The target was an alkyl hydroperoxide reductase protein from Nitrososphaerota.

Target sequence: MSAVIGEKVPNFGVSEWVQGAPTNFDQEKDHIVLVEVFQVNCPGCFMHALPEAIEIYNKYKDEGVRVIGIATAFEDFDKNTLDNLKMLAETGEVVGETKSAFQMSGQLQEGNKLPYKIPFPLAIKEF

Starting minibinder: MKNKLKQLFIVLMPSNDHESKLEIYLYTDDGQITFEEREQRDKGYTREVLREIIDLFLEILRRNR

Co-folded model of the target and the binder:
């Protein structure tokens, strides 16, 4: 664990919001903000992290907790793309290893769709 | 000296294939304090206690308003 005194909270650092109203640091003042960073091509993100964030969103949304998701890319750059994030947000369609994992577990919906909806805003990381 | 907590950001992110990183940004009247923890992604220690952390900080924020 490390503590850094004097640094500002990072801006969300996003280039585009694909789902939900765009927000910023000032609009989320006075709230607890959970930022779930994920990659579109990431089975664990979709099988564990995002479902847990959705549970928190549903439990606390009327209590001053905000949840946002930020898609990033540090690998699989051909799959961790804005276009694939838009497809996820607009149709629920998943790609790559994420698709394969849900297919293998029998959870992939018709049209290669995720078996749940993400109810909170989504954006893509600015690089 | 006790500073009033004004805002809390909890950032959960993957850091590699096997680990996740938690960052907590605490804003007070005097500035910001950041806590960072790394953990095995599949174990999810931070996620196990996340609801308790949120409940605690909600209580603190409500008291400070």
């Amino acid at each position: 664990m490390s503590a850094v005194i004097g640094e500002k909270v990072p801006n969300f650092g996003v280039s585009e919001w694909v789902q939900g109203a765009p927000t910023n640091f000032d609009q989320e003042k006075d709230h607890i903000v959970l930022v779930e960073v994920f990659q579109v091509n990431c089975p664990g993100c979709f099988m564990h992290a995002l479902p847990e964030a959705i549970e928190i969103y549903n439990k606390y949304k009327d209590e001053g907790v905000r949840v946002i998701g930020i898609a990033t890319a540090f690998e699989d750059f051909d799959k961790n793309t804005l276009d694939n994030l838009k497809m996820l947000a607009e149709t629920g369609e998943v790609v790559g290893e994420t698709k394969s994992a849900f297919q293998m577990s029998g959870q992939l919906q018709e049209g290669n769709k995720l078996p749940y909806k993400i109810p909170f805003p989504l954006a893509i990381k600015e690089f | 000296m006790k500073n009033k907590l004004k805002q809390l950001f909890i950032v959960l992110m993957p850091s590699n294939d096997h680990e996740s990183k938690l960052e907590i940004y605490l804003y007070t009247d005097d500035g910001q304090i950041t806590f960072e923890e790394r953990e095995q992604r599949d174990k999810g220690y931070t996620r196990e206690v996340l609801r308790e952390i949120i409940d605690l900080f909600l209580e603190i924020l409500r008291r400070n308003r």

Every structure described here, and every gain, loss or neutral result, was computed rather than measured.

The first mutant carried p.Ile54Val in the binder's helix, where Ile54 had rested against target Ile56 and Tyr60. Predicted engagement of the target waned. Val54 reached only Tyr60, and binder Arg47 lost its salt bridge to target Glu36. The shorter side chain probably underfilled this hydrophobic site. The starting design remained the template.

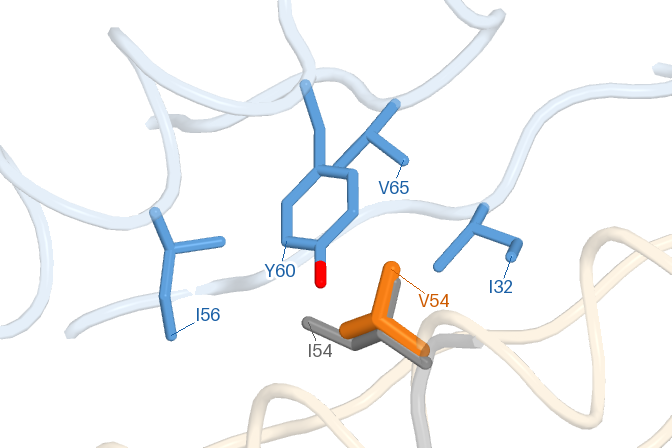
The p.Ile54Val site, with the old side chain in gray, the new in orange, and target Ile32, Ile56, Tyr60 and Val65 in blue. Each close-up shows one of several predicted models, with close polar atoms joined by dashes; the text counts only contacts that most of the models share.

Next, p.Ile54Met was paired with p.Leu58Tyr. One helical turn beyond binder Ile54, Leu58 had sat among target Ile32, Tyr60, Glu63 and Val65. The computed verdict was a loss. The mutant could not be placed reliably on the target, so its contacts offered no explanation, and neither substitution could be blamed alone.

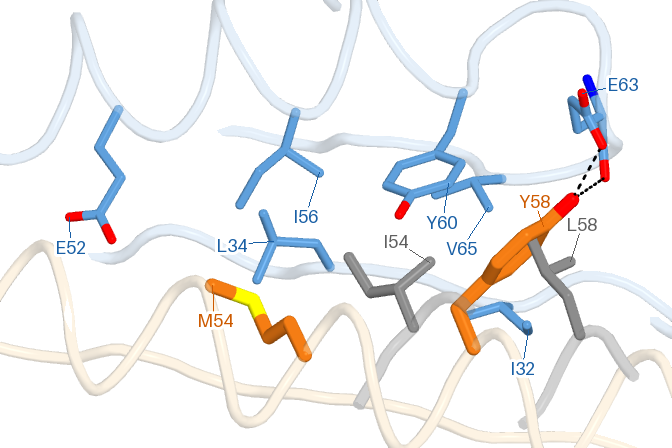
Substitutions p.Ile54Met and p.Leu58Tyr with target Ile32, Ile56, Tyr60 and Val65.

In the binder's third strand, p.Gln32Arg replaced a glutamine that lay against target Glu7 and Lys8 and hydrogen-bonded to their backbone. The modelled association was about as strong as the template's. Arg32 traded the hydrogen bond to Glu7 for a salt bridge, perhaps an even exchange, and was not kept.

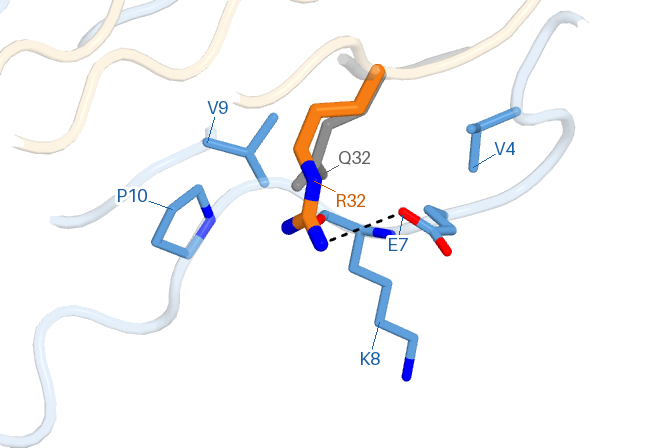
Substitution p.Gln32Arg with target Glu7 and Lys8.

The substitutions p.Ile33Leu and p.Ile54Tyr came together. Binder Ile33, in the third strand, had only grazed target Ala3 and Val4, while Ile54 leaned on target Ile56 and Tyr60. For this pair, predicted binding got far worse. No dependable bound structure emerged. Tyrosine may have been too bulky at position 54, though its effect was not isolated.

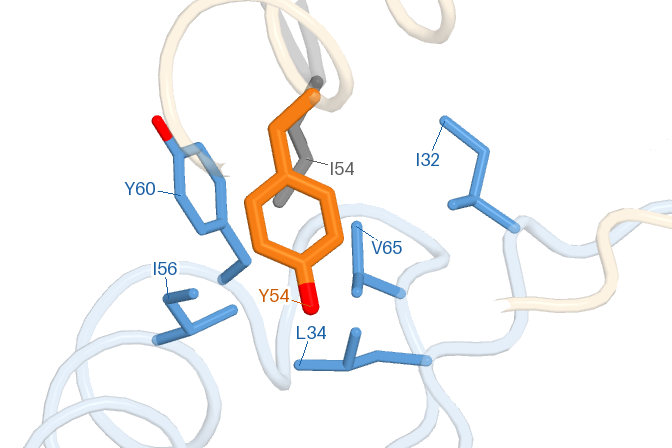
Substitution p.Ile54Tyr, overlaid on the template's pose, with target Ile32, Leu34, Ile56, Tyr60 and Val65.

The binder's first strand received p.Val11Ala and p.Leu12Pro. Val11 had touched target Val35, and Leu12 had touched target Leu34 while pairing its backbone with target Val35 and Val37. With these changes, expected affinity fell steeply. The binding geometry was uncertain, but proline lacks the amide hydrogen used in strand pairing and plausibly disrupted it. Alanine may also have cost packing.

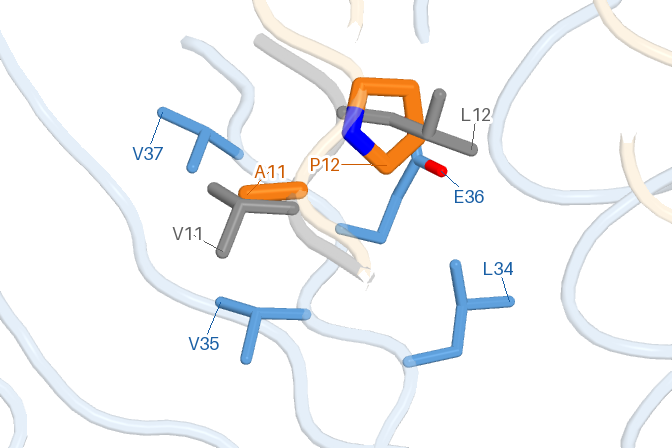
Substitutions p.Val11Ala and p.Leu12Pro with target Leu34 through Val37.

Earlier in that strand came p.Gln7His and p.Leu8Arg. Gln7 had contacted target Phe25, Lys29 and the Glu28 backbone; Leu8 had covered target Ile32 and paired with target Val33. Predicted engagement waned sharply, and no trustworthy complex was obtained. A charge placed against hydrophobic Ile32 was one possible cause, inseparable here from the histidine's effect.

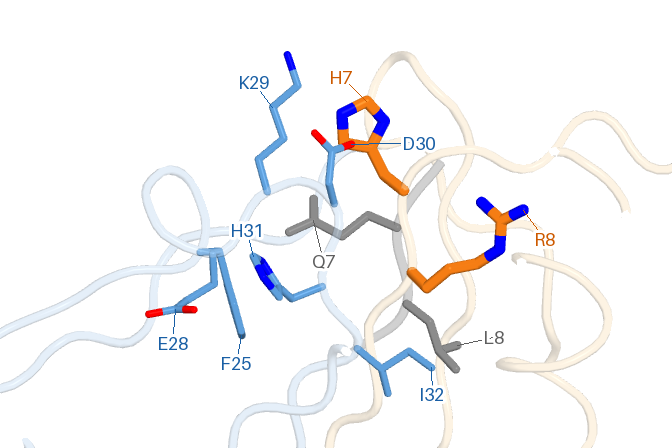
Substitutions p.Gln7His and p.Leu8Arg with target Phe25, Glu28, Lys29 and Ile32.

Another mutant combined p.Leu12Ile, at the residue resting on target Leu34, with p.Glu37Leu, at a third-strand position without lasting target contact. The computed verdict was neutral. Ile12 preserved the backbone pairing and the Leu34 contact and also touched target Glu36, while binder Leu37 stayed uninvolved. Isoleucine suits strands, which may explain the tolerance. The template was unchanged.

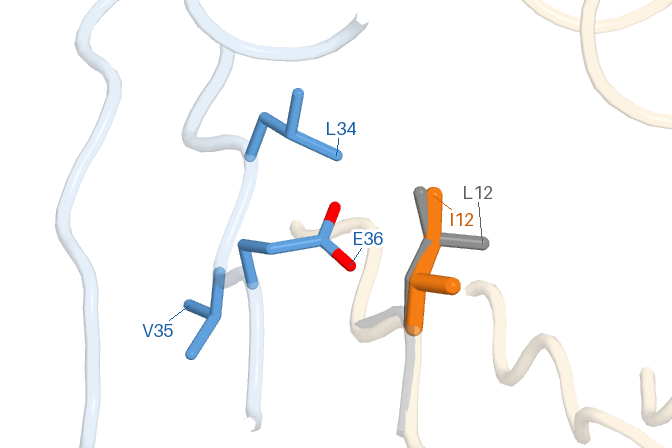
Substitution p.Leu12Ile with target Leu34, Val35 and Glu36.

Then p.Leu8Ile was made with p.Arg51His. Leu8 had lain on target Ile32, and helix residue Arg51 on target Lys59 and Tyr60. In this mutant, the modelled association was far stronger than in the template. Ile8 added backbone pairing with target His31. His51 settled against target Glu55 and Ile56 and hydrogen-bonded to Lys59, and binder Phe9, Phe57 and Leu61 gained contacts with target Pro10, Ile32 and Asp30, respectively. Longer strand pairing and less positive charge beside Lys59 could both have helped. This mutant became the template.

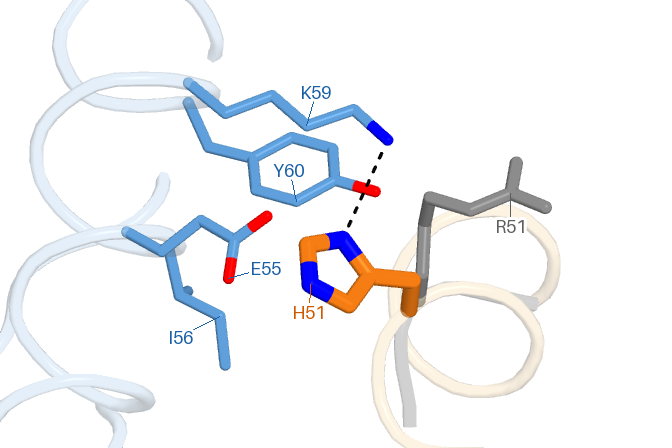
Substitution p.Arg51His with target Glu55, Ile56, Lys59 and Tyr60.

In the helix, p.Phe57Tyr added a hydroxyl to a ring that now touched target Ile32. Here, predicted binding got worse. Tyr57 still met Ile32, but binder Phe9, Tyr25 and Tyr27 all lost contact with target Pro10. Accommodating a polar group may have shifted the binder.

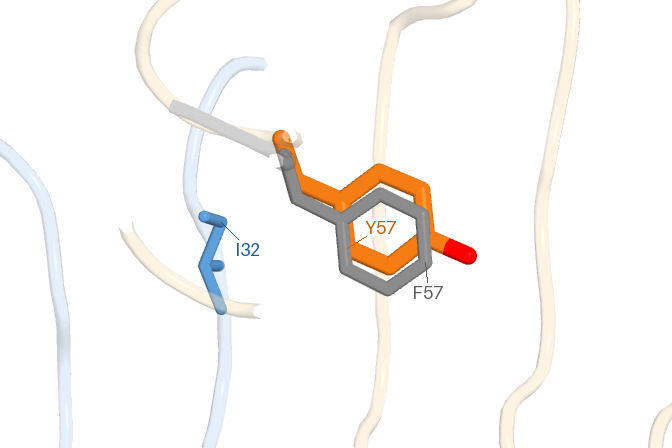
Substitution p.Phe57Tyr with target Ile32.

Near the start of the first strand, p.Lys6Arg replaced a lysine that only brushed target Lys29, Asp30 and His31. With this substitution, expected affinity climbed. Arg6 formed a backbone hydrogen bond with Asp30, so the benefit seemed to come from extending the strand pairing. It was carried into the template.

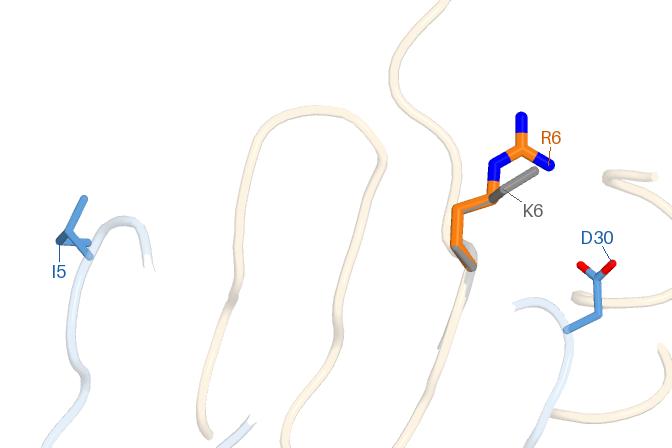
Substitution p.Lys6Arg with target Ile5 and Asp30.

In the second strand, p.Glu23Val altered a residue with no consistent target partner. Predicted engagement persisted essentially unchanged. Valine found no partner either, which probably explained the indifference, and it was not retained.

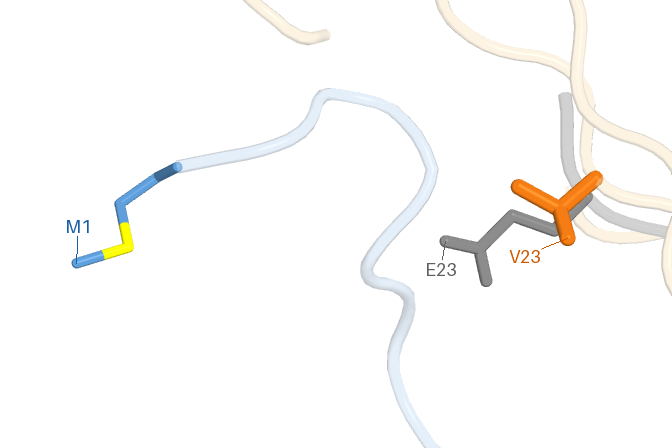
Substitution p.Glu23Val with target Met1.

The next pair was p.Ile8Val and p.His51Ile. Ile8 had covered target Ile32, while His51 had contacted target Glu55, Ile56, Lys59 and Tyr60. The computed verdict was a loss. Val8 kept its predecessor's contacts, whereas Ile51 merely touched Lys59, without the hydrogen bonds to Lys59 and Tyr60. This pointed toward position 51, although the substitutions were not tested separately.

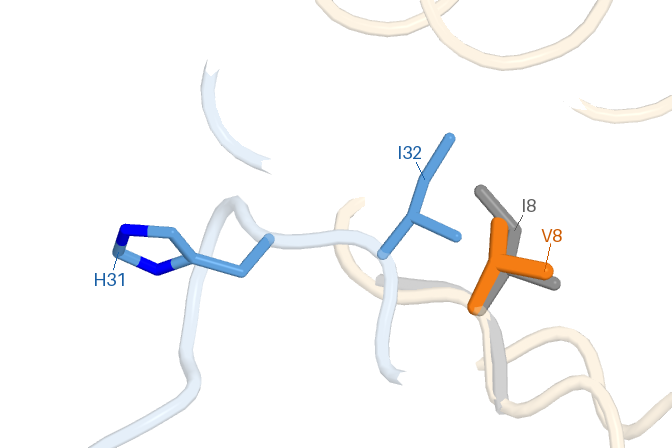
Substitution p.Ile8Val with target His31 and Ile32.

In the third strand, p.Thr34Leu replaced a threonine that made no regular contact with the target. The modelled association was weaker than the template's. Leu34 reached target Ala3, but binder Arg47 lost its packing and salt bridge with target Glu52, possibly a greater cost than the new contact could repay.

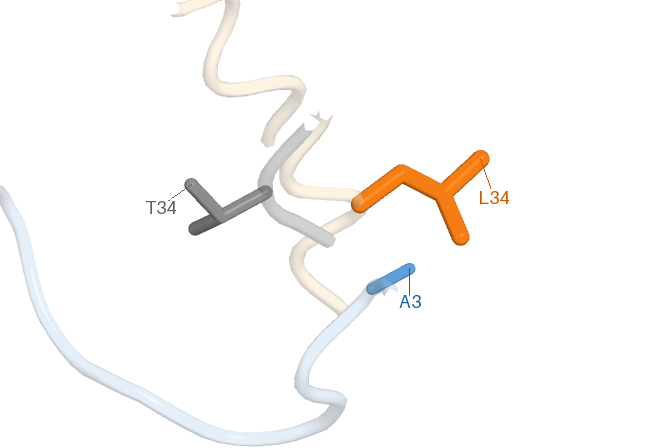
Substitution p.Thr34Leu with target Ala3.

The loop substitution p.Asn16Pro was combined with p.Ile33Leu. Asn16 had skimmed target Phe74, and Ile33 had no stable partner in this template. As for predicted binding, it got worse. Pro16 packed against Phe74, Leu33 grazed target Val4 and Lys8, and binder Arg6 gained a salt bridge to target Asp30. However, the bridge from binder Arg47 to target Glu52 disappeared, perhaps reflecting an unfavorable shift that either substitution could have caused.

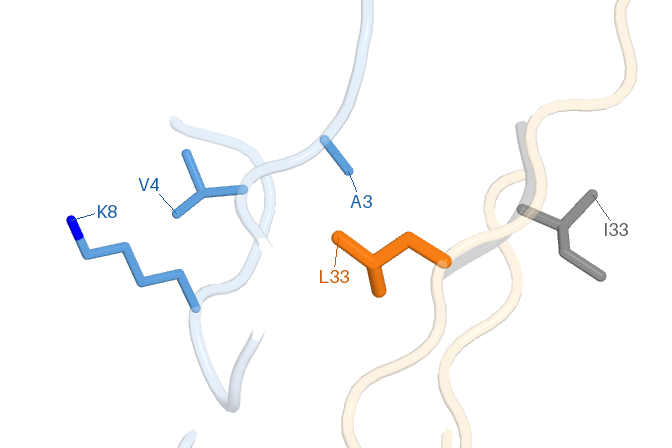
Substitution p.Ile33Leu with target Ala3, Val4 and Lys8.

Late in the first strand, p.Met13Gln changed a residue lying against target Val37. With glutamine there, expected affinity was roughly preserved. Gln13 made the same contact, suggesting that a polar side chain of similar length could serve. The template kept methionine.

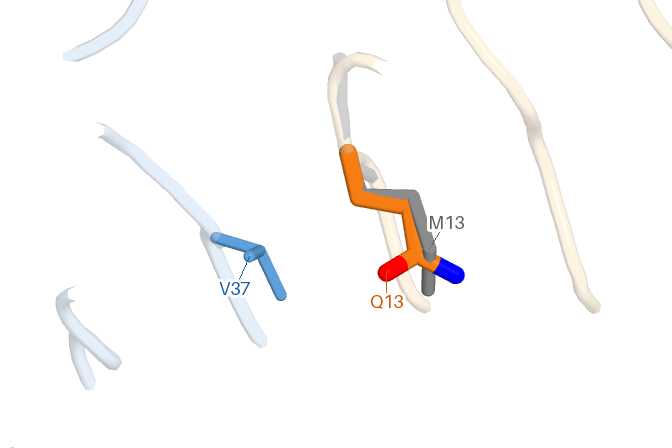
Substitution p.Met13Gln with target Val37.

With p.Ile54Phe, an aromatic ring replaced the side chain touching target Ile56 and Tyr60. Predicted engagement waned greatly. Phe54 held both contacts and added target Ile32, Leu34 and Val65, yet binder Phe9 and Tyr27 came away from target Pro10. The ring may have acted as a wedge, touching more residues while spoiling the wider fit. Together with the valine result, this suggested a narrow size preference.

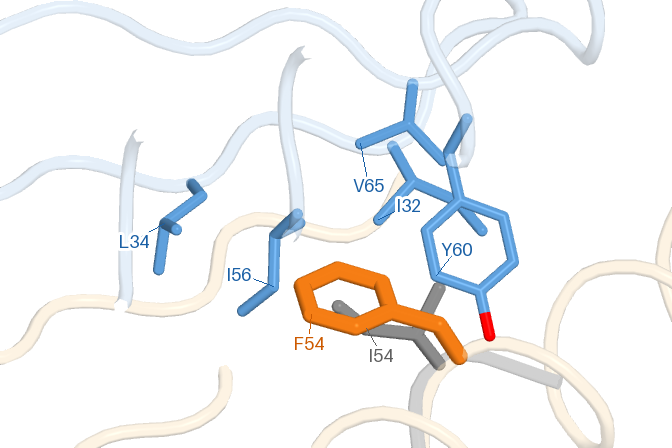
Substitution p.Ile54Phe with target Ile32, Leu34, Ile56, Tyr60 and Val65.

Next came p.Val11Ile with p.Ser15Met. Strand residue Val11 had rested on target Val35, and loop residue Ser15 had lacked a persistent contact. The computed verdict was a gain. Ile11 reached target Phe12 as well as Val35, while Met15 lightly touched target Phe74. Fuller hydrophobic packing at position 11 was a plausible reason, but the credit could not be divided. Both entered the template.

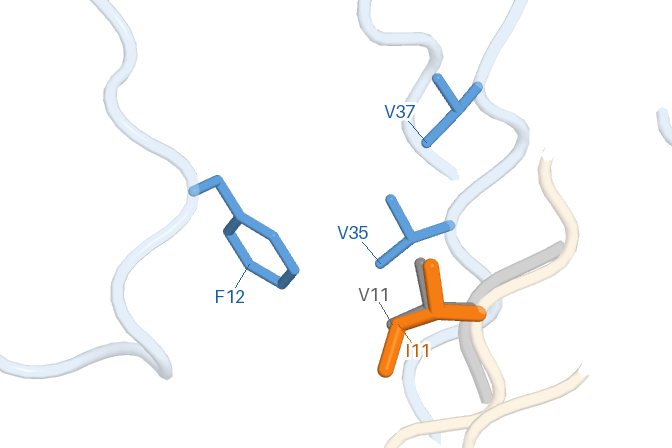
Substitution p.Val11Ile with target Phe12, Val35 and Val37.

On this template, p.Phe57Tyr was tried again at the ring adjoining target Ile32. The modelled association was far weaker than the template's. Tyr57 retained that contact, but binder Phe9 again lost target Pro10, and binder Arg47 lost its salt bridge to target Glu52. As before, the hydroxyl appeared to disturb the fit elsewhere.

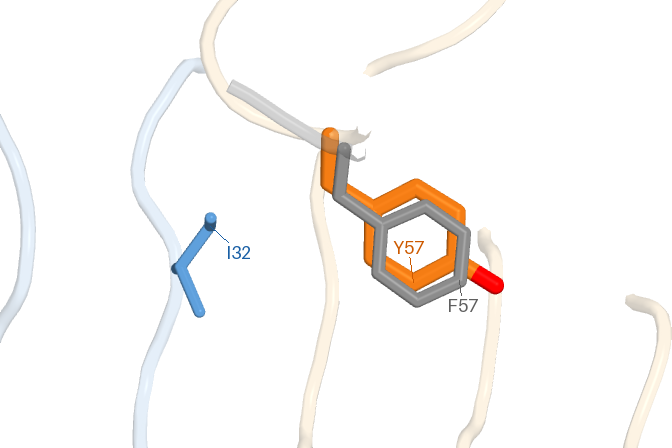
Substitution p.Phe57Tyr beside target Ile32.

The best design therefore carried p.Lys6Arg, p.Leu8Ile, p.Val11Ile, p.Ser15Met and p.Arg51His. It was predicted to bind far better than the starting design, with a confidently modelled interface.

Final sequence: MKNKLRQIFIILMPMNDHESKLEIYLYTDDGQITFEEREQRDKGYTREVLHEIIDLFLEILRRNR

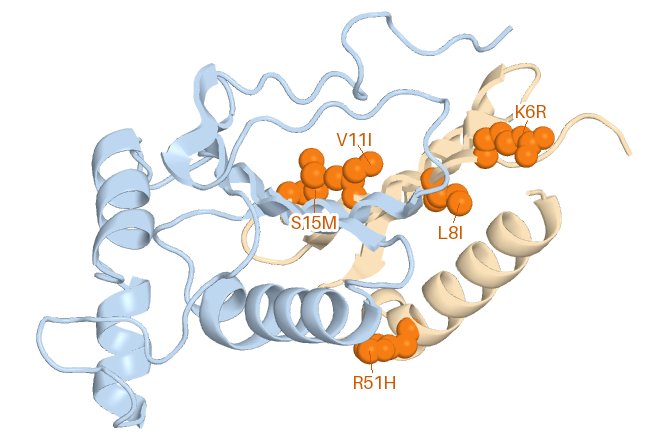
The final complex, with the target pale blue, the binder pale orange and the side chains that differ from the start as orange spheres.

Overall, the predictions favored a binder whose residues 8 to 12 paired, backbone to backbone, with target His31 through Val37. Isoleucine suited binder positions 8 and 11, leucine or isoleucine served at 12, and Phe9 lay among target Pro10, Phe12 and Phe25. Arginine was preferred to lysine at binder position 6, although its backbone bond was not evident in the final complex. In the binder's helix, the favored arrangement set medium-sized Ile54 against target Ile56 and Tyr60, nonpolar Phe57 and Leu58 against target Ile32, hydrogen-bonding His51 beside target Lys59, and positive Arg47 near target Glu36 and Glu52.

The predictions argued against a smaller or aromatic residue at binder position 54, tyrosine at 57 and leucine at 34. On the evidence of paired substitutions only, they also disfavored proline at 12 and arginine at 8. Added contacts did not pay when the packing on target Pro10 or the salt bridge to target Glu52 was lost.